# Nanobody design against a bacterial HPt domain-containing protein

Target sequence: MDFQALADNLGFDLEEFKELVELFVDTGTADLNSVFSAIEEKDADKATKAVHSLKGASGNLGFMEVHQIAKKMEIDARNNRLEEISEPAKLIREKLKAISDQLNG

Starting nanobody, numbered sequentially along the chain: QVQLAETGGGLVQPGGARTLSCAASESSSRIYRMGWYRQAPGKPRELVAEIFRSGKTNYGDSLKGRFTISRDNAANTVNLQMNNLAPEDTALYYCNARSLTPAGFEEYWGQGTQVTVSS

The predicted pose of the binder on its target:
């Protein structure tokens, strides 16, 4: 992912954009923890809320792969198909790690 | 929504010091930047200091190293230490916060606290 291009598109200098990415990784990780907890608890409302947060934040920053995965997960969570969101959540976790590694590299 | 509560304004003698404090409400976990602006009568609002989530700081050009911004991690609070105050520092000081929520980018302003430097 090209952080400079994303920053330019949103009107941020790279320094400020990296602050936003750090926030996104932190809050996104917390949202994923809530998704996994919601799956274990069989709590579709909790899962929907956490996925909605991931969808919004990823879309706002232009992380569109994460956004599209979260969009599908939100539909499944709203329909109480929690068995369908576990693997997509693990995929988002891998993508957040890649984003975090790039932020620090 | 985020509420910003400013404290610490008032009357100060030239050469004096004062600390301004800004506390963000408990719903403020998505803030990535807080800062202080000031506006003197007849002048545009100007940046005094800002601090990012990472701890990085920037200062307005006119401060000559007399002001320091810091963050209290436990309280989601930022402080502006002002030293060697002069009449030119008389202004209404505003706390500002910028956040990113699922709904988008948001910016918040406090109501301002007056600092008046007089002999």
């Amino acid at each position: 992912m090209d952080f400079q291009a994303l920053a330019d598109n949103l009107g941020f200098d790279l320094e400020e954009f990296k602050e936003l990415v750090e926030l996104f990784v932190d809050t996104g990780t917390a949202d994923l923890n809530s998704v996994f907890s919601a799956i274990e608890e069989k709590d579709a409302d909790k899962a929907t809320k956490a996925v909605h947060s991931l969808k919004g934040a990823s879309g706002n920053l232009g992380f569109m792969e994460v956004h599209q995965i979260a969009k599908k997960m939100e539909i499944d969570a709203r329909n109480n198909r929690l068995e369908e969101i576990s693997e997509p959540a693990k995929l988002i976790r891998e993508k957040l790690k890649a984003i975090s590694d790039q932020l620090n590299g | 929504q985020v509420q910003l509560a400013e404290t610490g304004g008032g009357l100060v003698q030239p050469g004096g010091a004062r600390t301004l404090s800004c506390a963000a409400s408990e719903s403020s976990s998505r803030i990535y930047r807080m800062g202080w602006y000031r506006q003197a009568p007849g002048k545009p609002r100007e940046l005094v200091a800002e601090i990012f989530r990472s701890g990085k700081t920037n200062y307005g050009d006119s401060l000559k190293g007399r002001f320091t911004i810091s963050r209290d991690n436990a309280a989601n609070t930022v402080n502006l230490q002002m030293n060697n105050l002069a009449p030119e520092d008389t202004a209404l000081y505003y706390c500002n916060a910028r956040s990113l929520t699922p709904a988008g980018f948001e910016e918040y302003w406090g109501q301002g606290t007056q600092v008046t430097v007089s002999s």

All structures and effects on binding described here come from computer prediction, not from laboratory measurement.

## The CDR loops and the target's helices

How would the binder mutations Arg30→Ala and Ser54→Thr change the interaction with the target?

Result: They likely wouldn't change predicted binding, so the starting design remains the incumbent, the best so far. In CDR1, Ala30 gives up arginine's packing on target Thr27 and hydrogen bond to target Ser53. In CDR2, Thr54 keeps serine's hydrogen bonds to target Glu19 and adds packing on Glu19 and Glu22, while binder Asn58 gains a hydrogen bond to target Glu15. Gains may offset losses, or Arg30 may matter little.

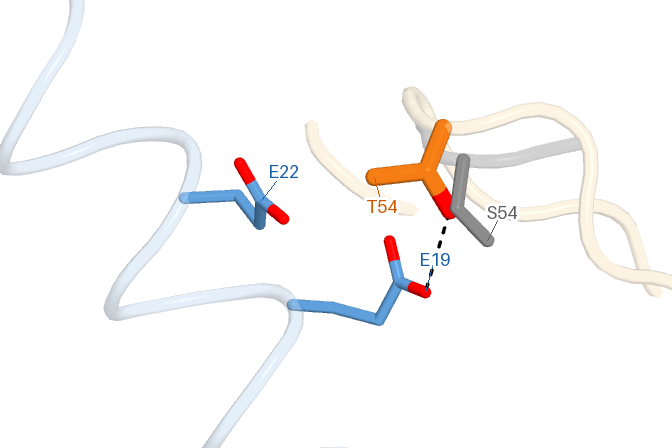
Ser54→Thr beside target Glu19 and Glu22, with the old side chain gray, the new one orange and target residues blue. Only one of the repeated predictions is pictured each time, with dashes for its possible hydrogen bonds; a bond that most other predictions lack is treated as absent in the text.

Hypothetically, would Leu100→Ile with Gly104→Arg make this binder worse or better?

Result: Much worse, by prediction, and no reliable binding pose emerges. In the incumbent's CDR3, Leu100 rests against target Leu20, Asn60 and Leu61, while Gly104 grazes Asn60. Isoleucine branches closer to the backbone and arginine removes glycine's flexibility, so either could distort the loop.

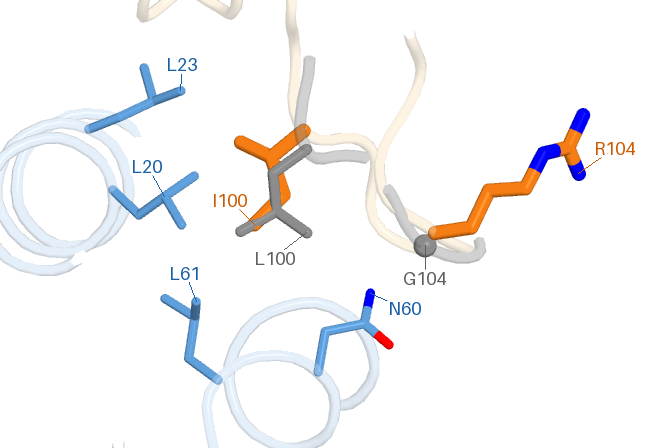
Leu100→Ile and Gly104→Arg near target Leu20, Asn60 and Leu61.

Should Tyr32→His with Arg98→Phe be avoided?

Result: Yes, predicted binding drops sharply, and the model cannot place the binder with confidence. Both original residues hold target Glu16: Tyr32 through a hydrogen bond, Arg98 through a salt bridge. Tyr32 also lies against target Leu20. Histidine is shorter and phenylalanine uncharged, so the carboxylate plausibly loses both partners.

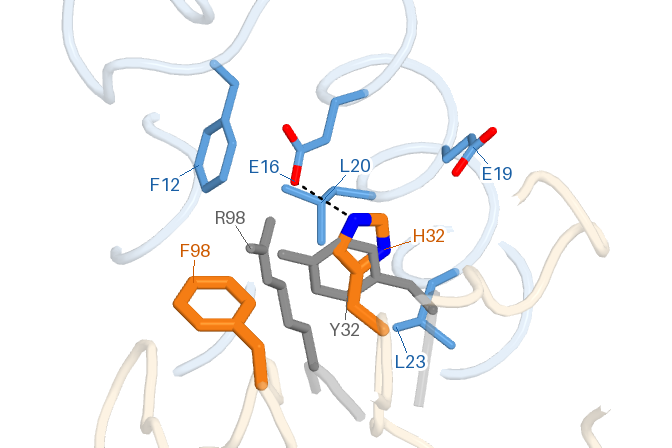
Tyr32→His and Arg98→Phe near target Glu16 and Leu20.

Which direction does affinity move with Arg30→Ile and Pro102→Val?

Result: Steeply downward in the prediction, with no dependable pose. Binder Pro102 sits against target Ser53, and its backbone hydrogen-bonds to target Asn60. Valine may reshape this part of CDR3. Losing Arg30 was tolerated earlier, although isoleucine there could bring problems of its own.

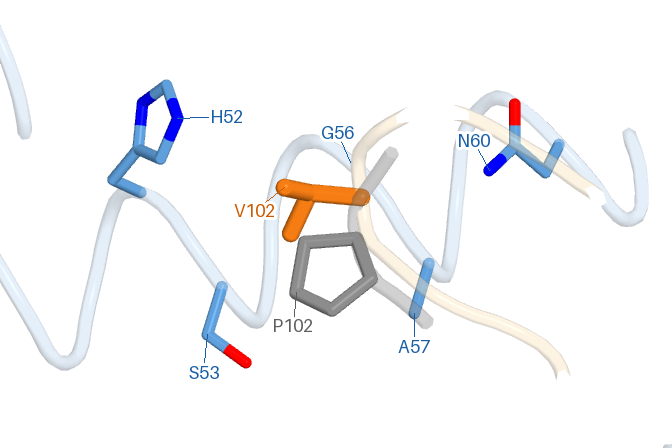
Pro102→Val near target Ser53, Gly56 and Asn60.

A basic question: what do Arg30→Gly, Lys56→Arg and Pro102→Asp do to affinity?

Result: They are predicted to reduce it greatly. Gly30 only brushes target Leu23. Binder Arg56 still lies against target Glu15, but the salt bridge lysine made there moves to Glu19. Asp102 touches target Ser53 and Gly56 without the backbone bond to Asn60, and binder Phe105 loses target Leu61. A loosened CDR3 is one plausible cause.

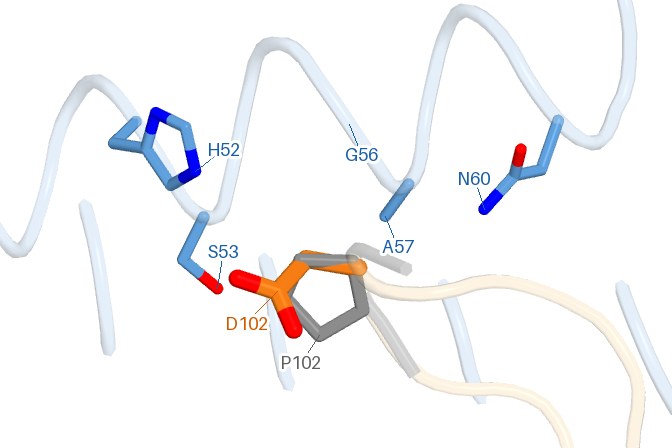
Pro102→Asp near target Ser53, Gly56 and Asn60.

## CDR2 and the neighbouring loops

How would Phe52→Leu and Arg53→Asp change the interaction?

Result: They would weaken predicted binding severely, leaving the pose uncertain. Binder Phe52 lies across target Glu16 and Glu19, and binder Arg53 packs on Leu23 and forms a salt bridge with Asp26. Aspartate would bring negative charge to an already acidic helix, while leucine lacks the ring's flat face.

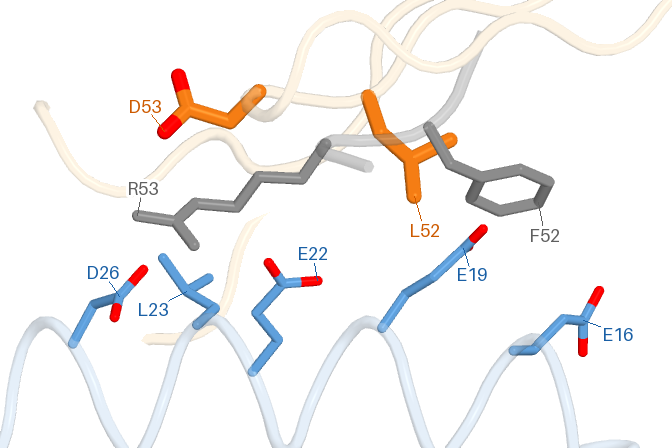
Arg53→Asp and Phe52→Leu near target Glu16, Glu19, Leu23 and Asp26.

Would Arg30→Ser, Ser54→Phe and Pro102→Leu make the binder worse or better?

Result: Far worse, the model suggests, and it finds no convincing pose. Phenylalanine lacks the hydroxyl that both serine and threonine at binder position 54 offer target Glu19. Leucine could disturb the backbone bond from position 102 to target Asn60, and serine is too short to mimic Arg30. The effects cannot be separated.

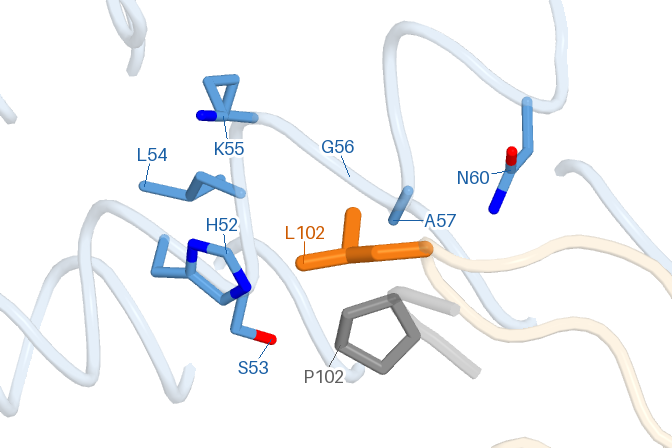
Pro102→Leu, laid onto the earlier design's pose, near target Ser53, Gly56 and Asn60.

## The edges and centre of the interface

Should Arg30→Gly with Ala103→Glu be avoided?

Result: No, it boosts predicted binding, and this design becomes the incumbent. Gly30 abandons arginine's contacts with target Thr27 and Ser53. Glu103 grazes target Asn60, as alanine did, and now His52 too. Binder Asn58 gains a hydrogen bond to target Glu15, but that also appeared in the neutral first design, so the contacts do not really explain the gain. Gly30's presence here does suggest that its earlier partners, binder Arg56 and Asp102, were the likelier source of trouble.

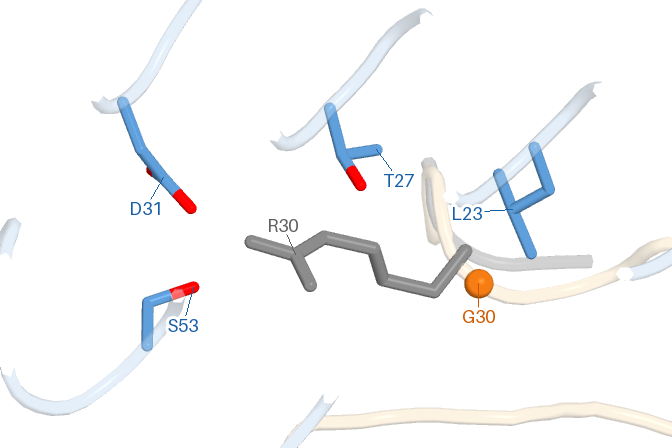
Arg30→Gly near target Leu23, Thr27 and Ser53.

Which way does affinity move with Tyr32→Leu and Arg98→Gly?

Result: Far downward, as computed. Leu32 touches target Leu20 and Asn60 but leaves Glu16, and Gly98 makes no lasting contact. The binder shifts: Leu100 gains target Leu23 and Phe24, while CDR2 loses contacts with Glu15, Glu16 and Glu19. Extra hydrophobic packing apparently cannot replace the polar hold on Glu16.

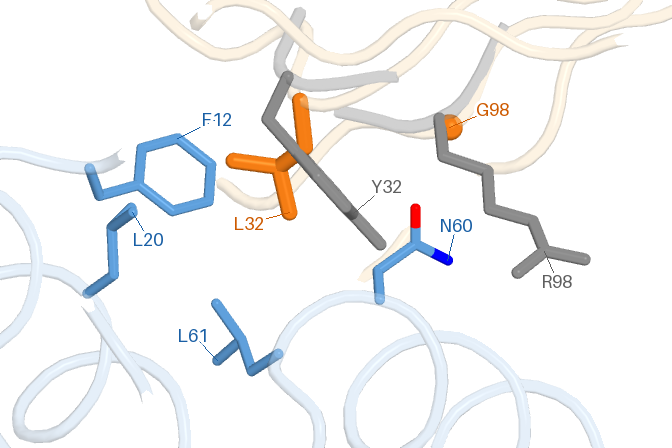
Tyr32→Leu and Arg98→Gly, with the old binder laid onto the new pose, near target Leu20, Asn60 and Leu61.

Simply put, what do Glu103→His and Phe105→Val do to affinity?

Result: They reduce predicted affinity. Binder Phe105 spans target Phe12, Leu20, Asn60 and Leu61, whereas valine reaches only Phe12 and Leu20. His103 loses the light contact with target His52. Binder Leu100 trades Asn60 for Leu23, Pro102 leaves target Ser53, and Asn58 loses its bond to Glu15. Valine probably underfills this largely hydrophobic patch, though histidine may contribute.

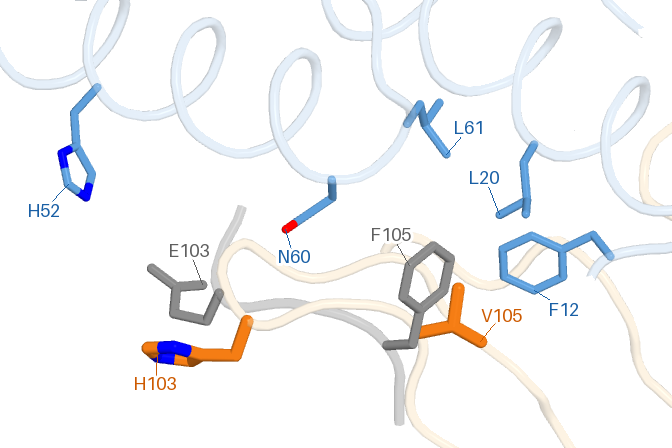
Phe105→Val and Glu103→His near target Phe12, Leu20, His52 and Leu61.

How would Arg53→Ser and Gly104→Pro change the interaction?

Result: They would greatly weaken modelled binding, and no trustworthy pose remains. Serine is likely too short to reach target Leu23 and Asp26 as arginine does. Proline constrains the CDR3 backbone beside target Asn60. Both designs that replace Gly104 lose their pose, but each carries another mutation.

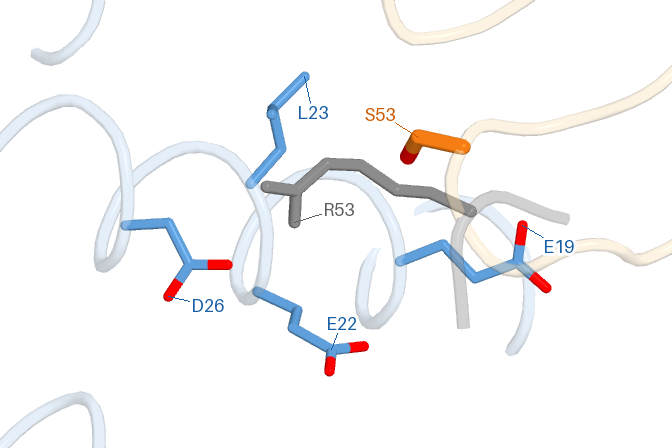
Arg53→Ser near target Leu23 and Asp26.

## Positions facing Glu16, Leu20 and Asp26

Would Arg53→Tyr, Leu100→Phe and Pro102→Tyr make the binder worse or better?

Result: Better, by prediction, and all three carry forward in the new incumbent. Phe100 keeps leucine's contacts and adds target Leu23 and Ala57. Tyr102 retains the backbone bond to Asn60 and spreads over target His52, Ser53, Gly56 and Ala57, where small side chains leave room for a ring. Binder Tyr53 exchanges the Asp26 salt bridge for a hydrogen bond, adds packing on Glu22 and bonds to Glu19 through its backbone. Broader coverage seems to outweigh the loss of Lys56's packing and Asn58's hydrogen bond at target Glu15.

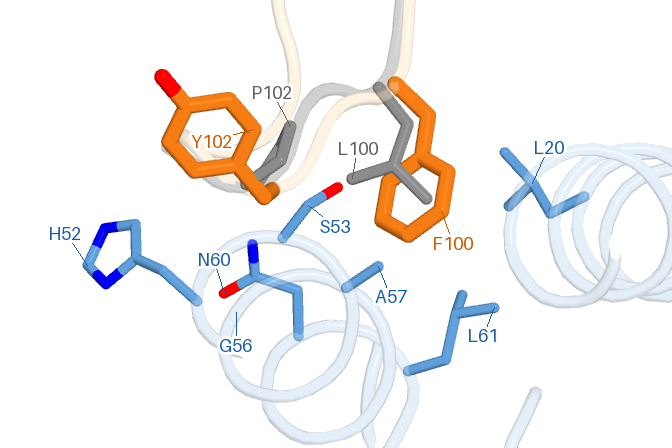
Leu100→Phe and Pro102→Tyr near target Leu20, His52, Gly56, Ala57 and Leu61.

Should Tyr32→Lys with Phe52→His be avoided?

Result: Yes, expected binding falls steeply, and the pose is unresolved. Lysine might seem a good partner for target Glu16, but it lacks the ring that Tyr32 lays against Glu16 and Leu20. Histidine offers target Glu16 and Glu19 a smaller, more polar face than phenylalanine. Complementary charge alone appears insufficient here.

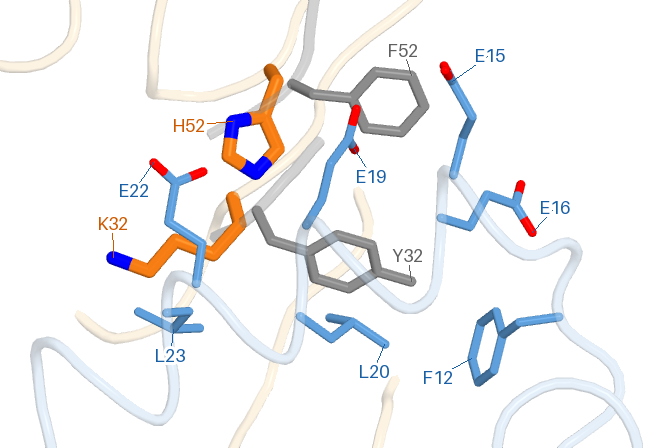
Tyr32→Lys and Phe52→His near target Glu16, Glu19 and Leu20.

Where does affinity go with Phe52→Ala and Phe100→Ile?

Result: Sharply downward in the model. Ala52 keeps target Glu19 but loses Glu16, and Ile100 keeps Leu20 and Leu61 but loses Leu23, Ala57 and Asn60. Binder Arg33 now packs on Glu16 and forms a salt bridge with Glu19, and Ser54 bonds to Glu22, but CDR2's backbone bonds to Glu19 vanish. The new contacts seem a poor substitute for two rings.

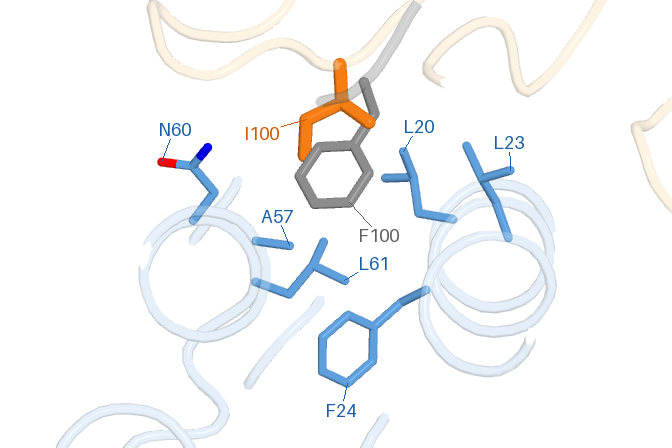
Phe100→Ile near target Leu20, Leu23, Ala57 and Leu61.

In plain terms, what do Phe52→Trp and Thr101→Asp do to affinity?

Result: They lower it, according to the prediction. Trp52 still covers target Glu16 and Glu19, and Asp101 keeps threonine's backbone bond to target Asn60. The losses lie nearby: binder Tyr32 and Arg98 both release Glu16, although Tyr32 gains target Phe12 and Phe100 gains Phe24. Tryptophan's bulk may crowd Glu16, or the added negative charge may distract Arg98.

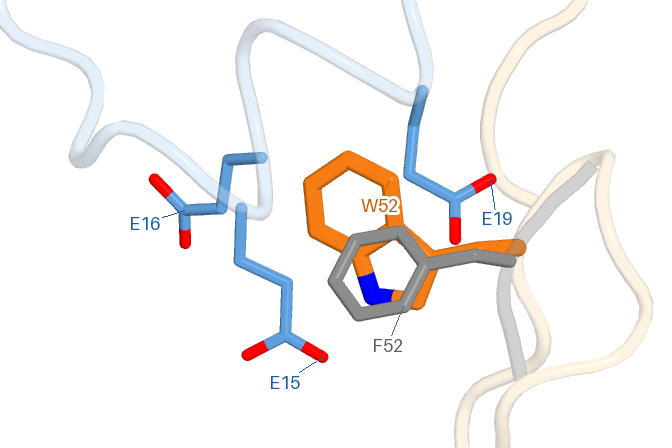
Phe52→Trp near target Glu15, Glu16 and Glu19.

How would Phe52→Ile, Tyr102→Gln and Phe105→Trp change the interaction?

Result: They would weaken it substantially, as modelled. Ile52 loses target Glu16, and as with Ala52, Arg33 pairs with Glu19 while CDR2's backbone bonds to it disappear. Gln102 only skims target Gly56 and Asn60, without the backbone bond. Trp105 keeps target Phe12 but leaves Leu20, Asn60 and Leu61, suggesting that a larger ring need not fit better.

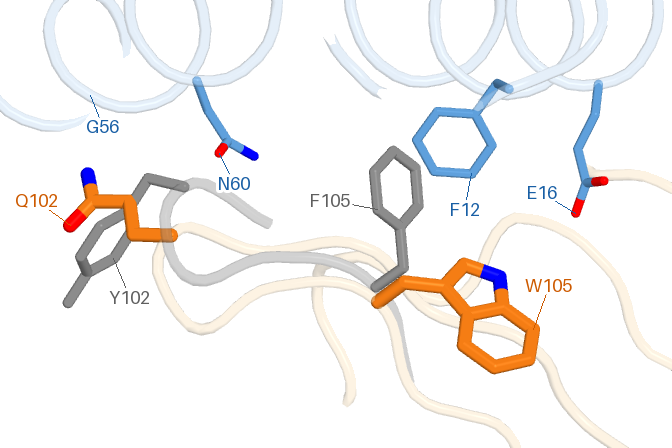
Tyr102→Gln and Phe105→Trp, with the old binder laid onto the new pose, near target Phe12, Gly56 and Asn60.

Would Tyr53→Phe, Phe100→Val and Tyr102→Leu make the binder worse or better?

Result: Much worse, in the prediction. Binder Phe53 keeps its packing, but has no hydroxyl for target Asp26 and loses the backbone bond to Glu19. Val100 reaches only target Leu20 and Asn60. Leu102 touches Ser53 and Gly56 but loses His52, Ala57 and the Asn60 bond, and binder Phe52 slips off Glu16. Hydrophobicity seems insufficient without matching size and hydrogen bonding.

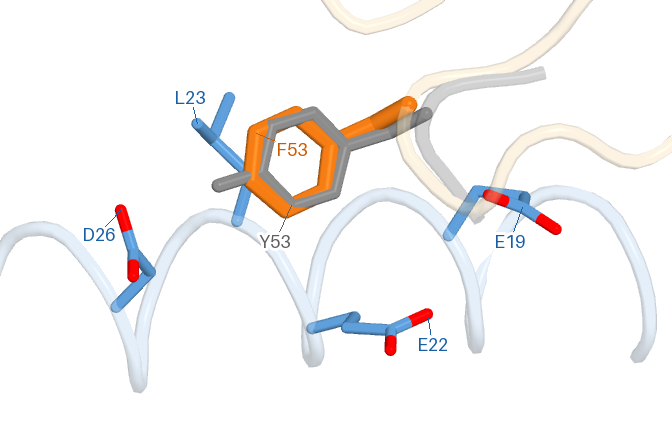
Tyr53→Phe near target Glu19, Glu22, Leu23 and Asp26.

Should Phe52→Tyr with Tyr53→Arg be avoided?

Result: No, predicted binding improves, giving a new incumbent. Tyr52 keeps target Glu16 and Glu19 and extends to Glu15. Arg53 restores the Asp26 salt bridge, giving up packing on Glu22 and Asp26 and the backbone bond to Glu19. Binder Lys56 and Asn58 regain their contacts with Glu15, though binder Glu50 now sits close to that like charge. Both mutations plausibly suit the acidic helix, and neither is tested alone. The reversion does suggest that Tyr53 was dispensable in the earlier gain.

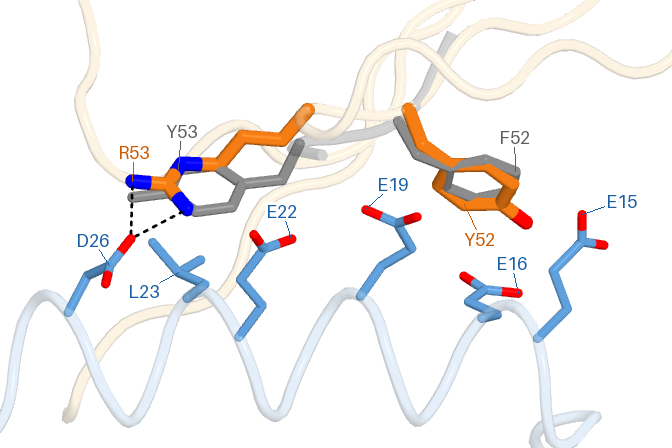
Tyr53→Arg and Phe52→Tyr near target Glu15, Glu16, Glu19 and Asp26.

## What the target asks of a binder

This last design is the best overall, with a confidently modelled interface and predicted binding far above the start. It carries Arg30→Gly, Phe52→Tyr, Leu100→Phe, Pro102→Tyr and Ala103→Glu.

Final sequence: QVQLAETGGGLVQPGGARTLSCAASESSSGIYRMGWYRQAPGKPRELVAEIYRSGKTNYGDSLKGRFTISRDNAANTVNLQMNNLAPEDTALYYCNARSFTYEGFEEYWGQGTQVTVSS

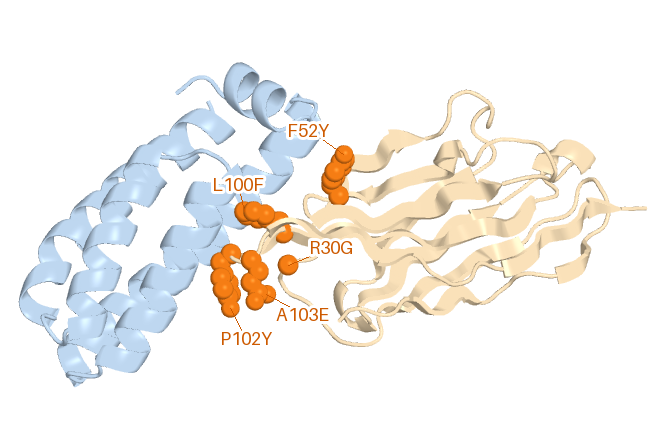
The final complex, with the target pale blue, the binder pale orange and side chains that differ from the start as orange spheres.

Along the target's acidic helix, the predictions favor positive charges and hydrogen-bond donors supported by rings. Binder Tyr32 and Arg98 hold Glu16, Lys56 and Asn58 meet Glu15, and a small hydroxyl side chain at 54 bonds to Glu19. Position 52 suits tyrosine or phenylalanine, and position 53 needs to reach Asp26 with arginine or tyrosine.

In CDR3, they favor aromatic coverage: binder Phe100 and Phe105 over target Leu20 and Leu61, and Tyr102 across target His52, Ser53, Gly56 and Ala57, with its backbone bonded to Asn60. Arg30 appears dispensable.

Because every design changes several residues, the warnings apply to combinations. The predictions disfavor those that release Glu16, put short or acidic residues at binder position 53, shrink the CDR3 rings, place isoleucine or valine at 100, replace Gly104, or use tryptophan at 52 or 105.